# Fitting a minibinder to a phage tail tube assembly chaperone

A surface that mixes oily side chains with acidic ones poses two chemical problems at once: a binder must cover the nonpolar patches without stranding nearby charges away from water. The phage tail tube assembly chaperone from Pediococcus pentosaceus offers such a site, formed by helices and loops.

The target sequence, possibly one domain of the protein, is: MAVKINAKILGINKPIEVKESNRNLKLAMKLQIKFAENSEIDSDDAMESITGLLEIEEATTEFISTVLRLNEKQQEELEDLDQEETGDLLQEVLSKLLHLDEAEDEDNGEPVKK

The starting design, a 72-residue minibinder, is: SLKEQLKEKEELLKELKEKHAKDKKEYEEVKKNGKSSPQRVLKAYWKVLWVLYQIKRAKLRIKILKAQIANQ

Here is the predicted structure of the unmutated complex.
Amino acid sequence: MAVKINAKILGINKPIEVKESNRNLKLAMKLQIKFAENSEIDSDDAMESITGLLEIEEATTEFISTVLRLNEKQQEELEDLDQEETGDLLQEVLSKLLHLDEAEDEDNGEPVKK
Amino acid sequence: SLKEQLKEKEELLKELKEKHAKDKKEYEEVKKNGKSSPQRVLKAYWKVLWVLYQIKRAKLRIKILKAQIANQ
Repeated sequence: MAVKINAKILGINKPIEVKESNRNLKLAMKLQIKFAENSEIDSDDAMESITGLLEIEEATTEFISTVLRLNEKQQEELEDLDQEETGDLLQEVLSKLLHLDEAEDEDNGEPVKK
Repeated sequence: SLKEQLKEKEELLKELKEKHAKDKKEYEEVKKNGKSSPQRVLKAYWKVLWVLYQIKRAKLRIKILKAQIANQ
């Protein structure tokens, strides 16, 4: 089984076919676990805060690059995105792999943008 | 100016905290509802995790801006 992921923000005009492999599903779950672990850290220390955020940012870009099988040029495009753009792409990948939109049938950037 | 940027980030942090309260309430309601699908629970939980991450980023940016203003 495969899902189609919109990665136009990386300059990839055709949807990327991604297998719903055990490997890809485990990567999605591991990323969510990293976010959960980071959420438990409440620190006033700036270096601890920076370290935690860097770990999340690195895990996020590695996850996207691995699942979408990005080449080096596309990985550079990913690194050049701002945080909002990166978050939107992450939400697209996670929602498709985990079938989150099918569960609620919610908006997905369709005509109700107002 | 640095002070305008600080004000903007402090307003963003306030909005993110409000969103967190809303998303956490939604998650608790979805989790408590014994008929919610696993995907619906997972989506609600992910929204909480995502906003908590954004709050941490905003807090760090505010700390850096305050230090920069103090160095003026």

Every structure and every effect on binding here is a computational prediction, not a measurement. Each candidate is made from the baseline, the best design so far, and compared with it. Residues belong to the binder unless marked as the target's.

## 1. Q39Y

Q39, in the binder's second helix, only grazes target L98, H99, L100 and A103. Is the Q39Y variant predicted to bind worse?

Yes, far worse. Tyrosine packs against target L98 and Y53 gains a hydrogen bond to target Q83, but L42 loses target L98 and L100. The bulky ring probably displaces its neighbor from that patch.

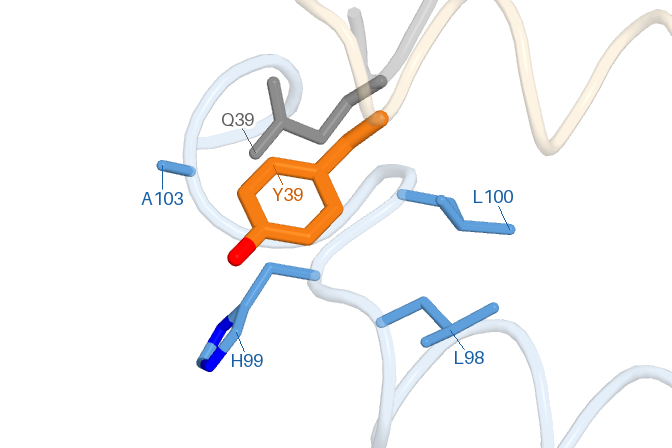
Q39Y near target L98, H99, L100 and A103, with the old side chain gray, the new one orange and target residues blue. Dashes in these pictures mark polar contacts in a single prediction; only those that persist from model to model count as bonds in the text.

## 2. R40I/L42I

R40 rests against target E104, and L42 against target L98 and L100. Does R40I/L42I weaken the binder's modelled hold?

Yes, it weakens. I40 meets target A103, while I42 keeps only target L100. Isoleucine's shape may fit less well, or the arginine may be missed beside an acidic residue; the pair cannot be separated.

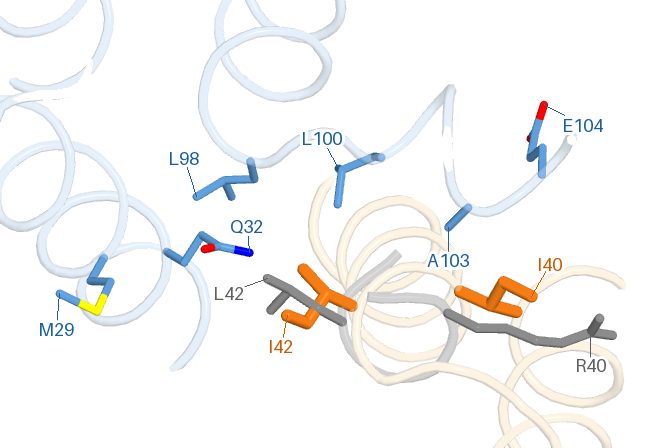
R40I/L42I with target L98, L100, A103 and E104.

## 3. R61L

R61, in the second helix, has no steady target contact. In what direction, if any, does R61L move predicted binding?

Downward. Leucine makes no steady contact either. Elsewhere, L42 loses target L98, Q39 gains target L100 and Q54 hydrogen-bonds to target Q83. Removing positive charge near an acidic target may matter, but the contacts give no direct explanation.

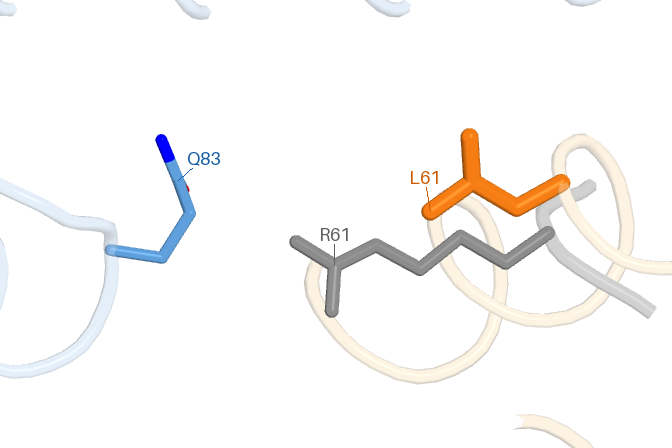
R61L near target Q83.

## 4. L42E/K43M

L42 covers target L98 and L100, while K43 touches target L100 and forms a salt bridge with target D101. Is the L42E/K43M variant expected to bind worse?

Yes, worse. M43 packs against target Q91 and L100, but E42 hardly reaches the target, and W46 loses its hydrogen bond to target Q91. Placing a carboxylate by leucines and removing the salt bridge are both plausible costs.

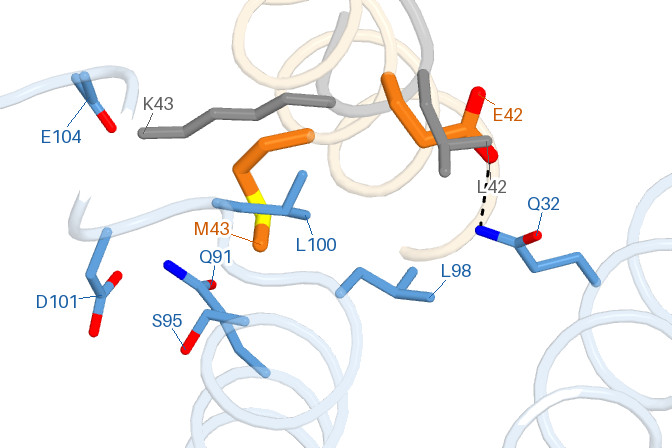
L42E/K43M with target Q32, Q91, L98, L100 and D101.

## 5. R57N

R57 lies against target L53 and Q83. Does R57N loosen the computed hold?

Yes, it loosens. Asparagine keeps both partners and adds a hydrogen bond to target Q83, though W46 loses its bond to target Q91. Arginine's length and charge may suit this acidic neighborhood better than a short amide does.

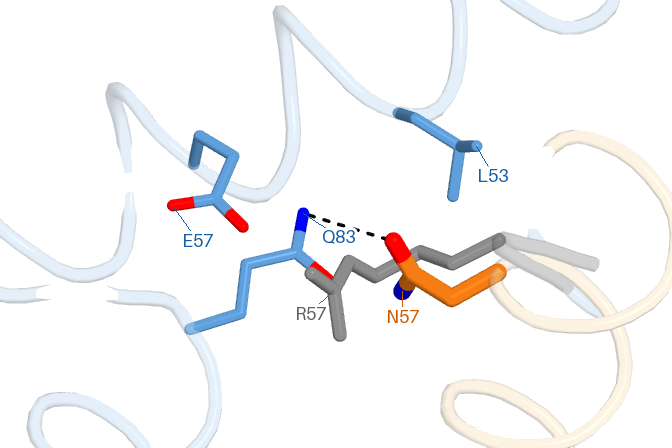
R57N with target L53, E57 and Q83.

## 6. W50Y

W50, midway along the second helix, packs against target F35, G87 and L90. Which way, if at all, does W50Y move predicted binding?

Upward, and this candidate becomes the baseline. Tyrosine retains only target F35, while Y53 gains a hydrogen bond to target E57. A smaller ring with a polar tip may let the helix settle more comfortably, despite touching less.

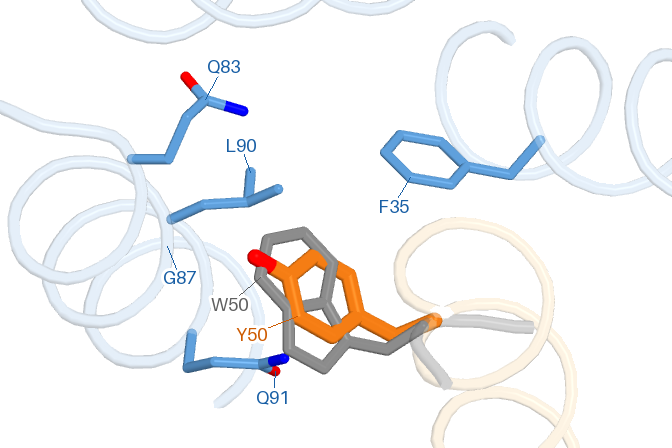
W50Y with target F35, G87 and L90.

## 7. D23E/Y50W

D23, in the first helix, has no steady target contact, and Y50 leans on target F35. Is the D23E/Y50W variant predicted to bind worse?

Yes, worse. E23 stays out of contact, and tryptophan touches target F35 and G87. D23E could contribute, but the result agrees with the previous candidate in favoring tyrosine at 50.

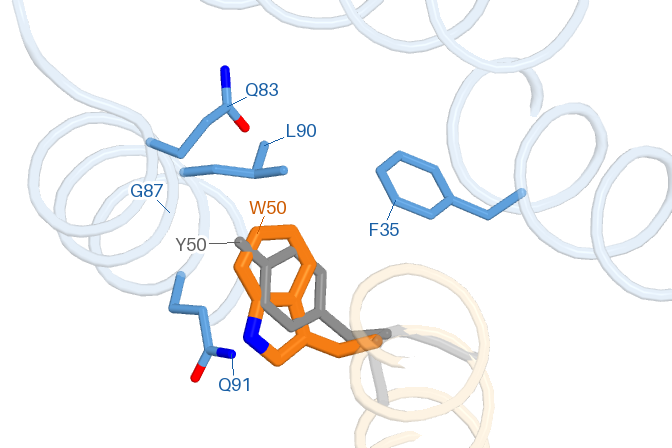
Y50W with target F35, G87 and L90.

## 8. K19Q

K19, also in the first helix, makes no lasting contact with the target. Does K19Q reduce the modelled hold?

No, it is essentially unaffected, and the baseline stands. Glutamine also stays clear, although W46 stops packing against target Q91. Exchanging polar side chains away from the interface probably costs little.

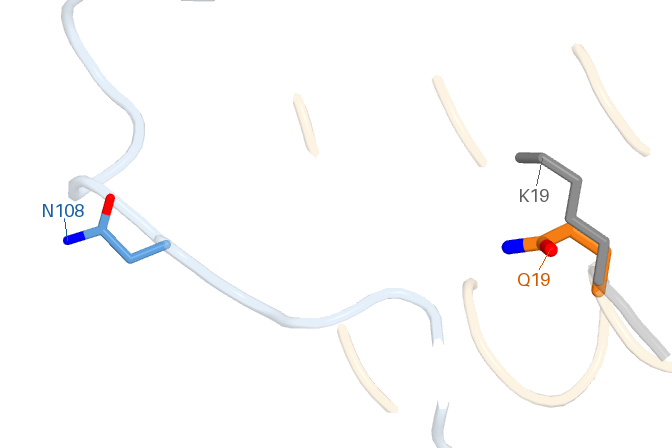
K19Q near target N108.

## 9. Y50F/L60I

Y50 touches target F35, and L60 nestles among target A46, S49, I50 and L53. In what direction, if any, does Y50F/L60I shift expected binding?

Downward. F50 leaves target F35 for target G87 and Q91, and I60 loses target A46. Either the missing hydroxyl or isoleucine's branch near the backbone could spoil the fit.

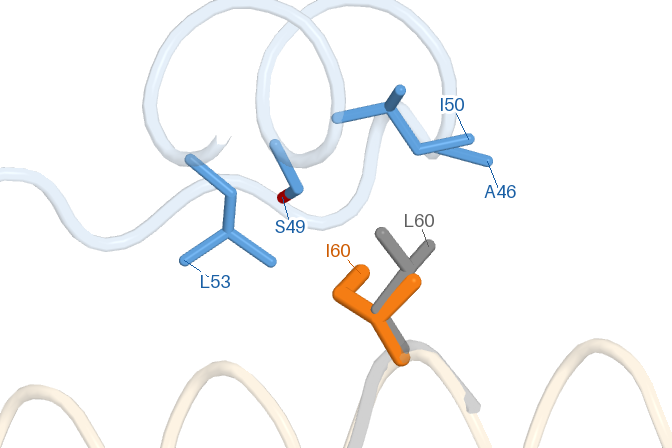
L60I with target A46, S49, I50 and L53.

## 10. K59R

K59 sits in the second helix without a steady target partner. Is the K59R variant computed to bind worse?

No, about equally, so it is not kept. Arginine just brushes target D44, and W46 stops packing against target Q91. The charge is conserved, and so glancing a contact probably adds little.

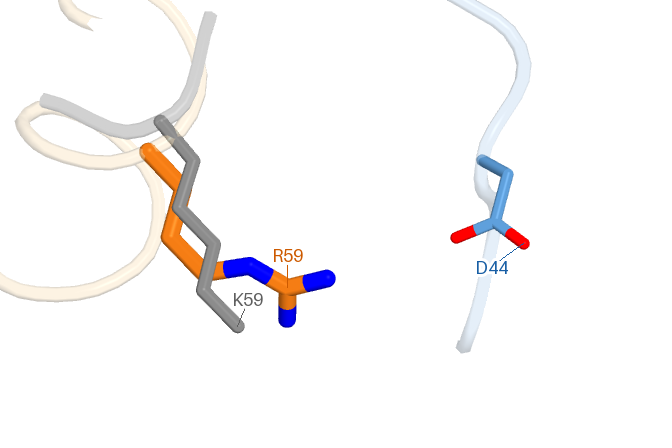
K59R near target D44.

## 11. Q68M

Q68, near the binder's C-terminus, has no steady target contact. Does Q68M weaken the predicted hold?

No, it remains much the same, as the baseline is left unchanged. Methionine finds no partner either, so its nonpolar surface presumably has nothing on the target to cover.

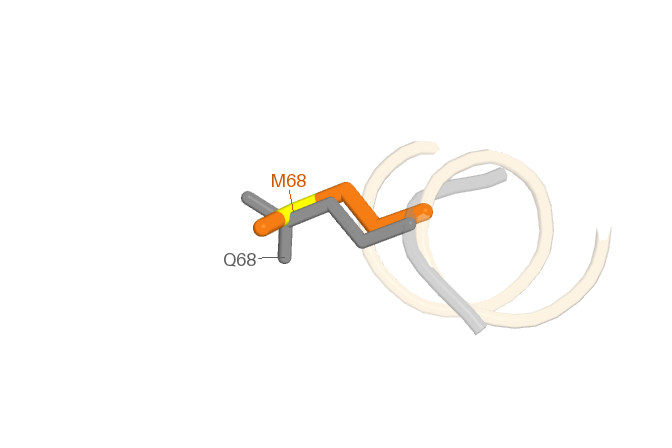
Q68M, with no target residue close enough to be drawn.

## 12. K22R

K22, in the first helix, forms no steady contact with the target. Where, if anywhere, does K22R move modelled binding?

It stays about level, and the mutation is not adopted. Arginine preserves the charge and gains no contact, which likely explains the indifference.

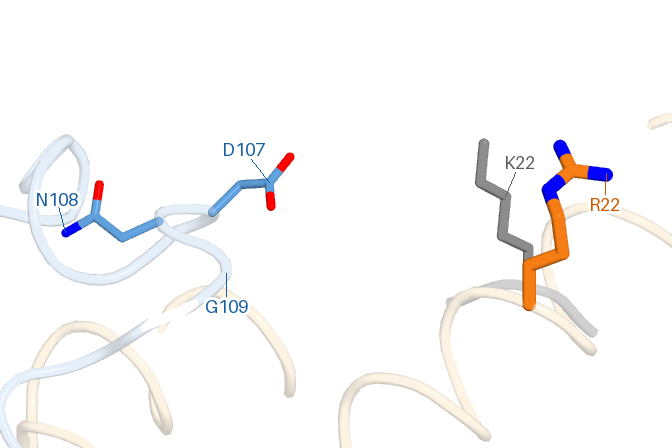
K22R near target D107, N108 and G109.

## 13. W46F/L49W

W46 packs among target Q32, F35, L90, Q91 and L94 and hydrogen-bonds to target Q91. L49 covers target F35 and A36. Is the W46F/L49W variant predicted to bind worse?

Yes, far worse, with no reliable bound arrangement to inspect. Phenylalanine lacks tryptophan's breadth and hydrogen-bond donor, while tryptophan may be too large at 49. Either could disrupt this nonpolar core.

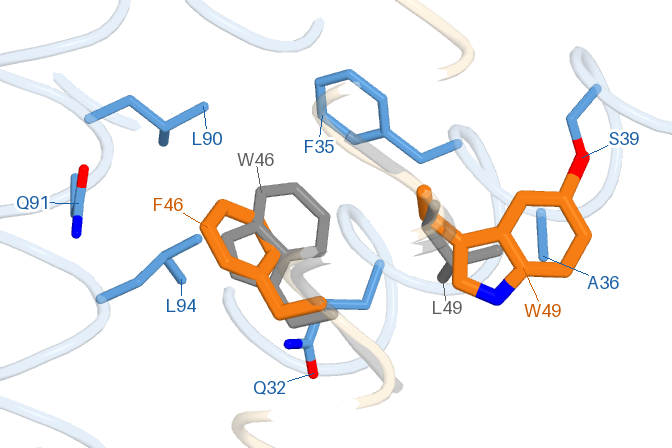
W46F/L49W with target Q32, F35, A36, L90, Q91 and L94.

## 14. L42Q/L60E

L42 meets target L98 and L100; at the other end of the interface, L60 meets target A46, S49, I50 and L53. Does L42Q/L60E reduce the expected hold?

Yes, it is reduced. Q42 hydrogen-bonds to target Q32 and E60 to target S49, and both still touch their nonpolar patches. However, R57 loses target L53, and K63 its bond to target D44. The new bonds probably fail to repay the cost of taking polar groups out of water.

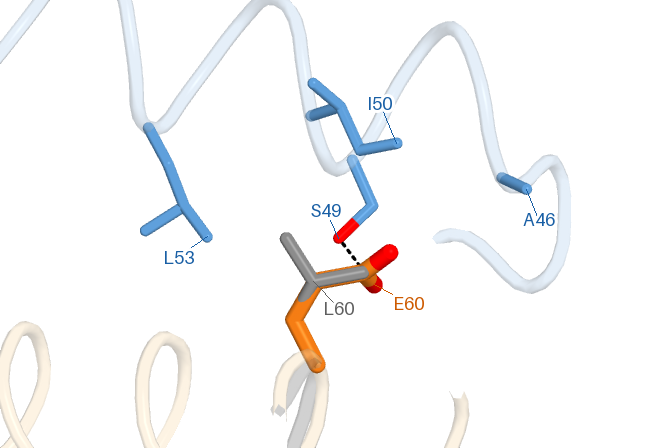
L60E with target A46, S49, I50 and L53.

## 15. L49F/R57S

L49 rests on target F35 and A36. R57 touches target L53 and Q83 and, in this baseline, forms a salt bridge with target E57. In what direction, if any, does L49F/R57S move predicted binding?

Sharply downward, and the binder cannot be placed with confidence. Phenylalanine may crowd position 49, and serine cannot supply the salt bridge. Their separate shares are unknown.

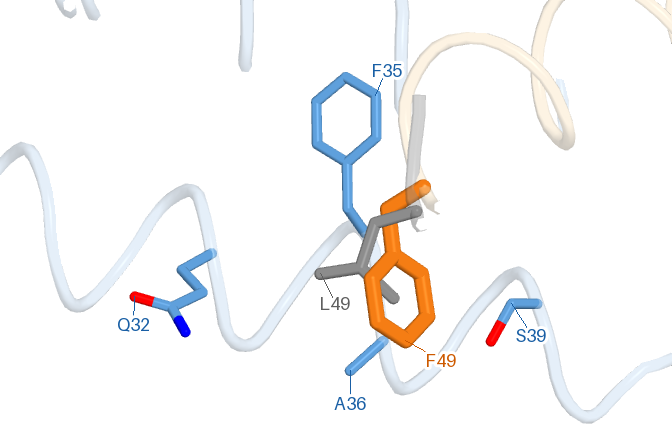
L49F with target Q32, F35, A36 and S39.

## 16. L52R/K63M

L52 touches target S39, and K63 hydrogen-bonds to the backbone of target D44, both in a loop. Is the L52R/K63M variant expected to bind worse?

No, better, and both mutations enter the baseline. R52 hydrogen-bonds to the backbone of target S39 and packs against target S39 and I41, while M63 gives up lysine's bond and settles on target A46. I55 also reaches target I41, and K56 trades backbone bonds to target N38 and I41 for one to target E40.

Arginine plausibly suits a loop offering both carbonyls and nonpolar surface, and methionine suits alanine's methyl group, but neither mutation is tested alone.

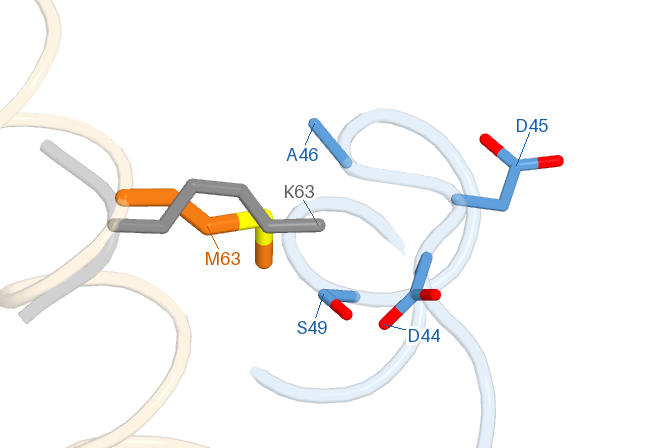
K63M with target D44, D45, A46 and S49.

## 17. L42S/K56E

L42 covers target L98 and L100. K56 bonds to the backbone of target E40, forms a salt bridge with target E48, and lies along target S49, G52 and L53. Does L42S/K56E loosen the modelled hold?

Yes, greatly. S42 scarcely reaches target L100, and E56 brings negative charge close to target D42. R52 loses its backbone bond, and both it and I55 leave target I41. Repulsion probably unsettles the loop, though lost packing at 42 may also contribute.

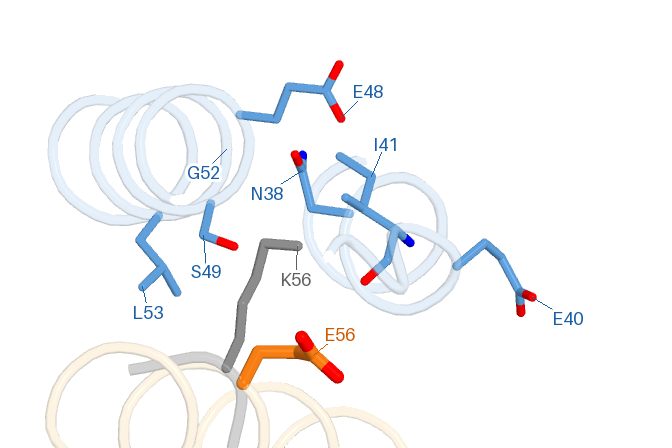
K56E with target N38, E40, I41, E48, S49, G52 and L53.

## 18. K31Q

K31, in the first helix, has no steady target contact. Which way, if at all, does K31Q shift computed binding?

It stays about where it is, and the baseline stands. Glutamine makes no contact, and a new approach of like charges, E26 and target D107, carries no evident penalty.

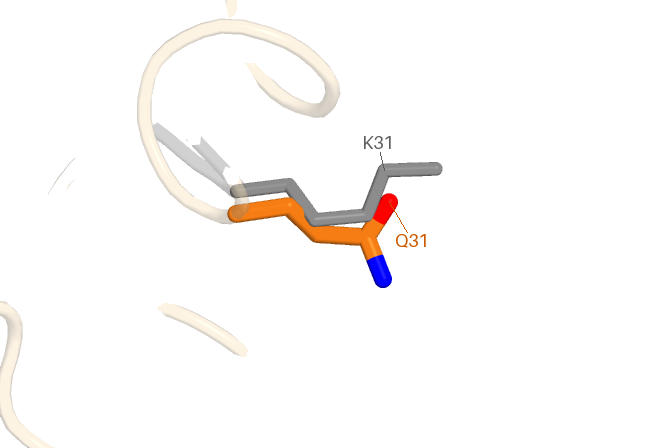
K31Q, with no target residue near enough to be drawn.

## 19. R52L/L60F

R52 bonds to the backbone of target S39 and packs against target S39 and I41. L60 covers target I50 and L53. Is the R52L/L60F variant predicted to bind worse?

Yes, worse. L52 retains only packing with target S39, I55 loses target I41, and K56 returns to its earlier backbone partners. F60 touches the same residues as leucine. This suggests that arginine organizes the loop contacts, although the ring's bulk could also hurt.

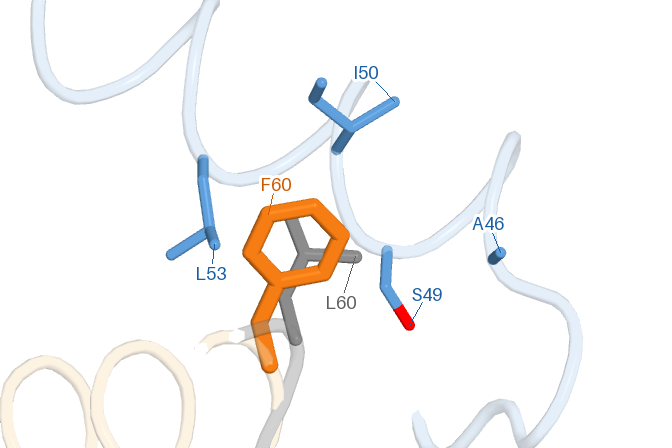
L60F with target A46, S49, I50 and L53.

## What this target wants

The best design is candidate 16, which carries W50Y/L52R/K63M. It has a confidently modelled interface and is predicted to bind far better than the start.

Its sequence is: SLKEQLKEKEELLKELKEKHAKDKKEYEEVKKNGKSSPQRVLKAYWKVLYVRYQIKRAKLRIMILKAQIANQ

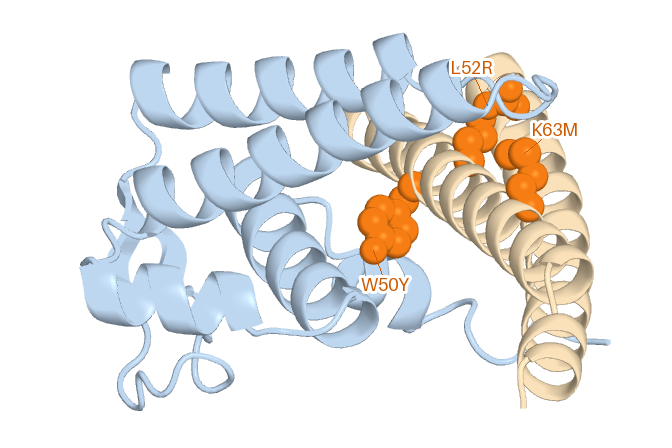
The final complex, with the target pale blue, the binder pale orange and side chains that differ from the start as orange spheres.

The predictions favor an interface carried by the second helix. At its center, W46, L49, Y50 and Y53 surround target F35, with W46 hydrogen-bonding to target Q91 and Y53 to target E57. Position 50 prefers tyrosine to tryptophan. Toward the ends, the favored side chains are nonpolar: L42 on target L98 and L100, L60 on target I50 and L53, and M63 on target A46.

Along the polar margins, the predictions favor long, positive side chains: K43 by target L100 and D101, R57 by target Q83, and R52 and K56 at the loop around target S39 to I41, where I55 adds packing and K59 a backbone bond. R61 is worth keeping despite its lack of contacts, whereas the single swaps at 19, 22, 31, 59 and 68 make little difference.

The predictions argue against tyrosine at 39 and a short side chain at 57. With less certainty, because these mutations come in pairs, they also disfavor a smaller ring at 46, aromatics at 49, negative charge at 56, and replacing either leucine at 42 or 60.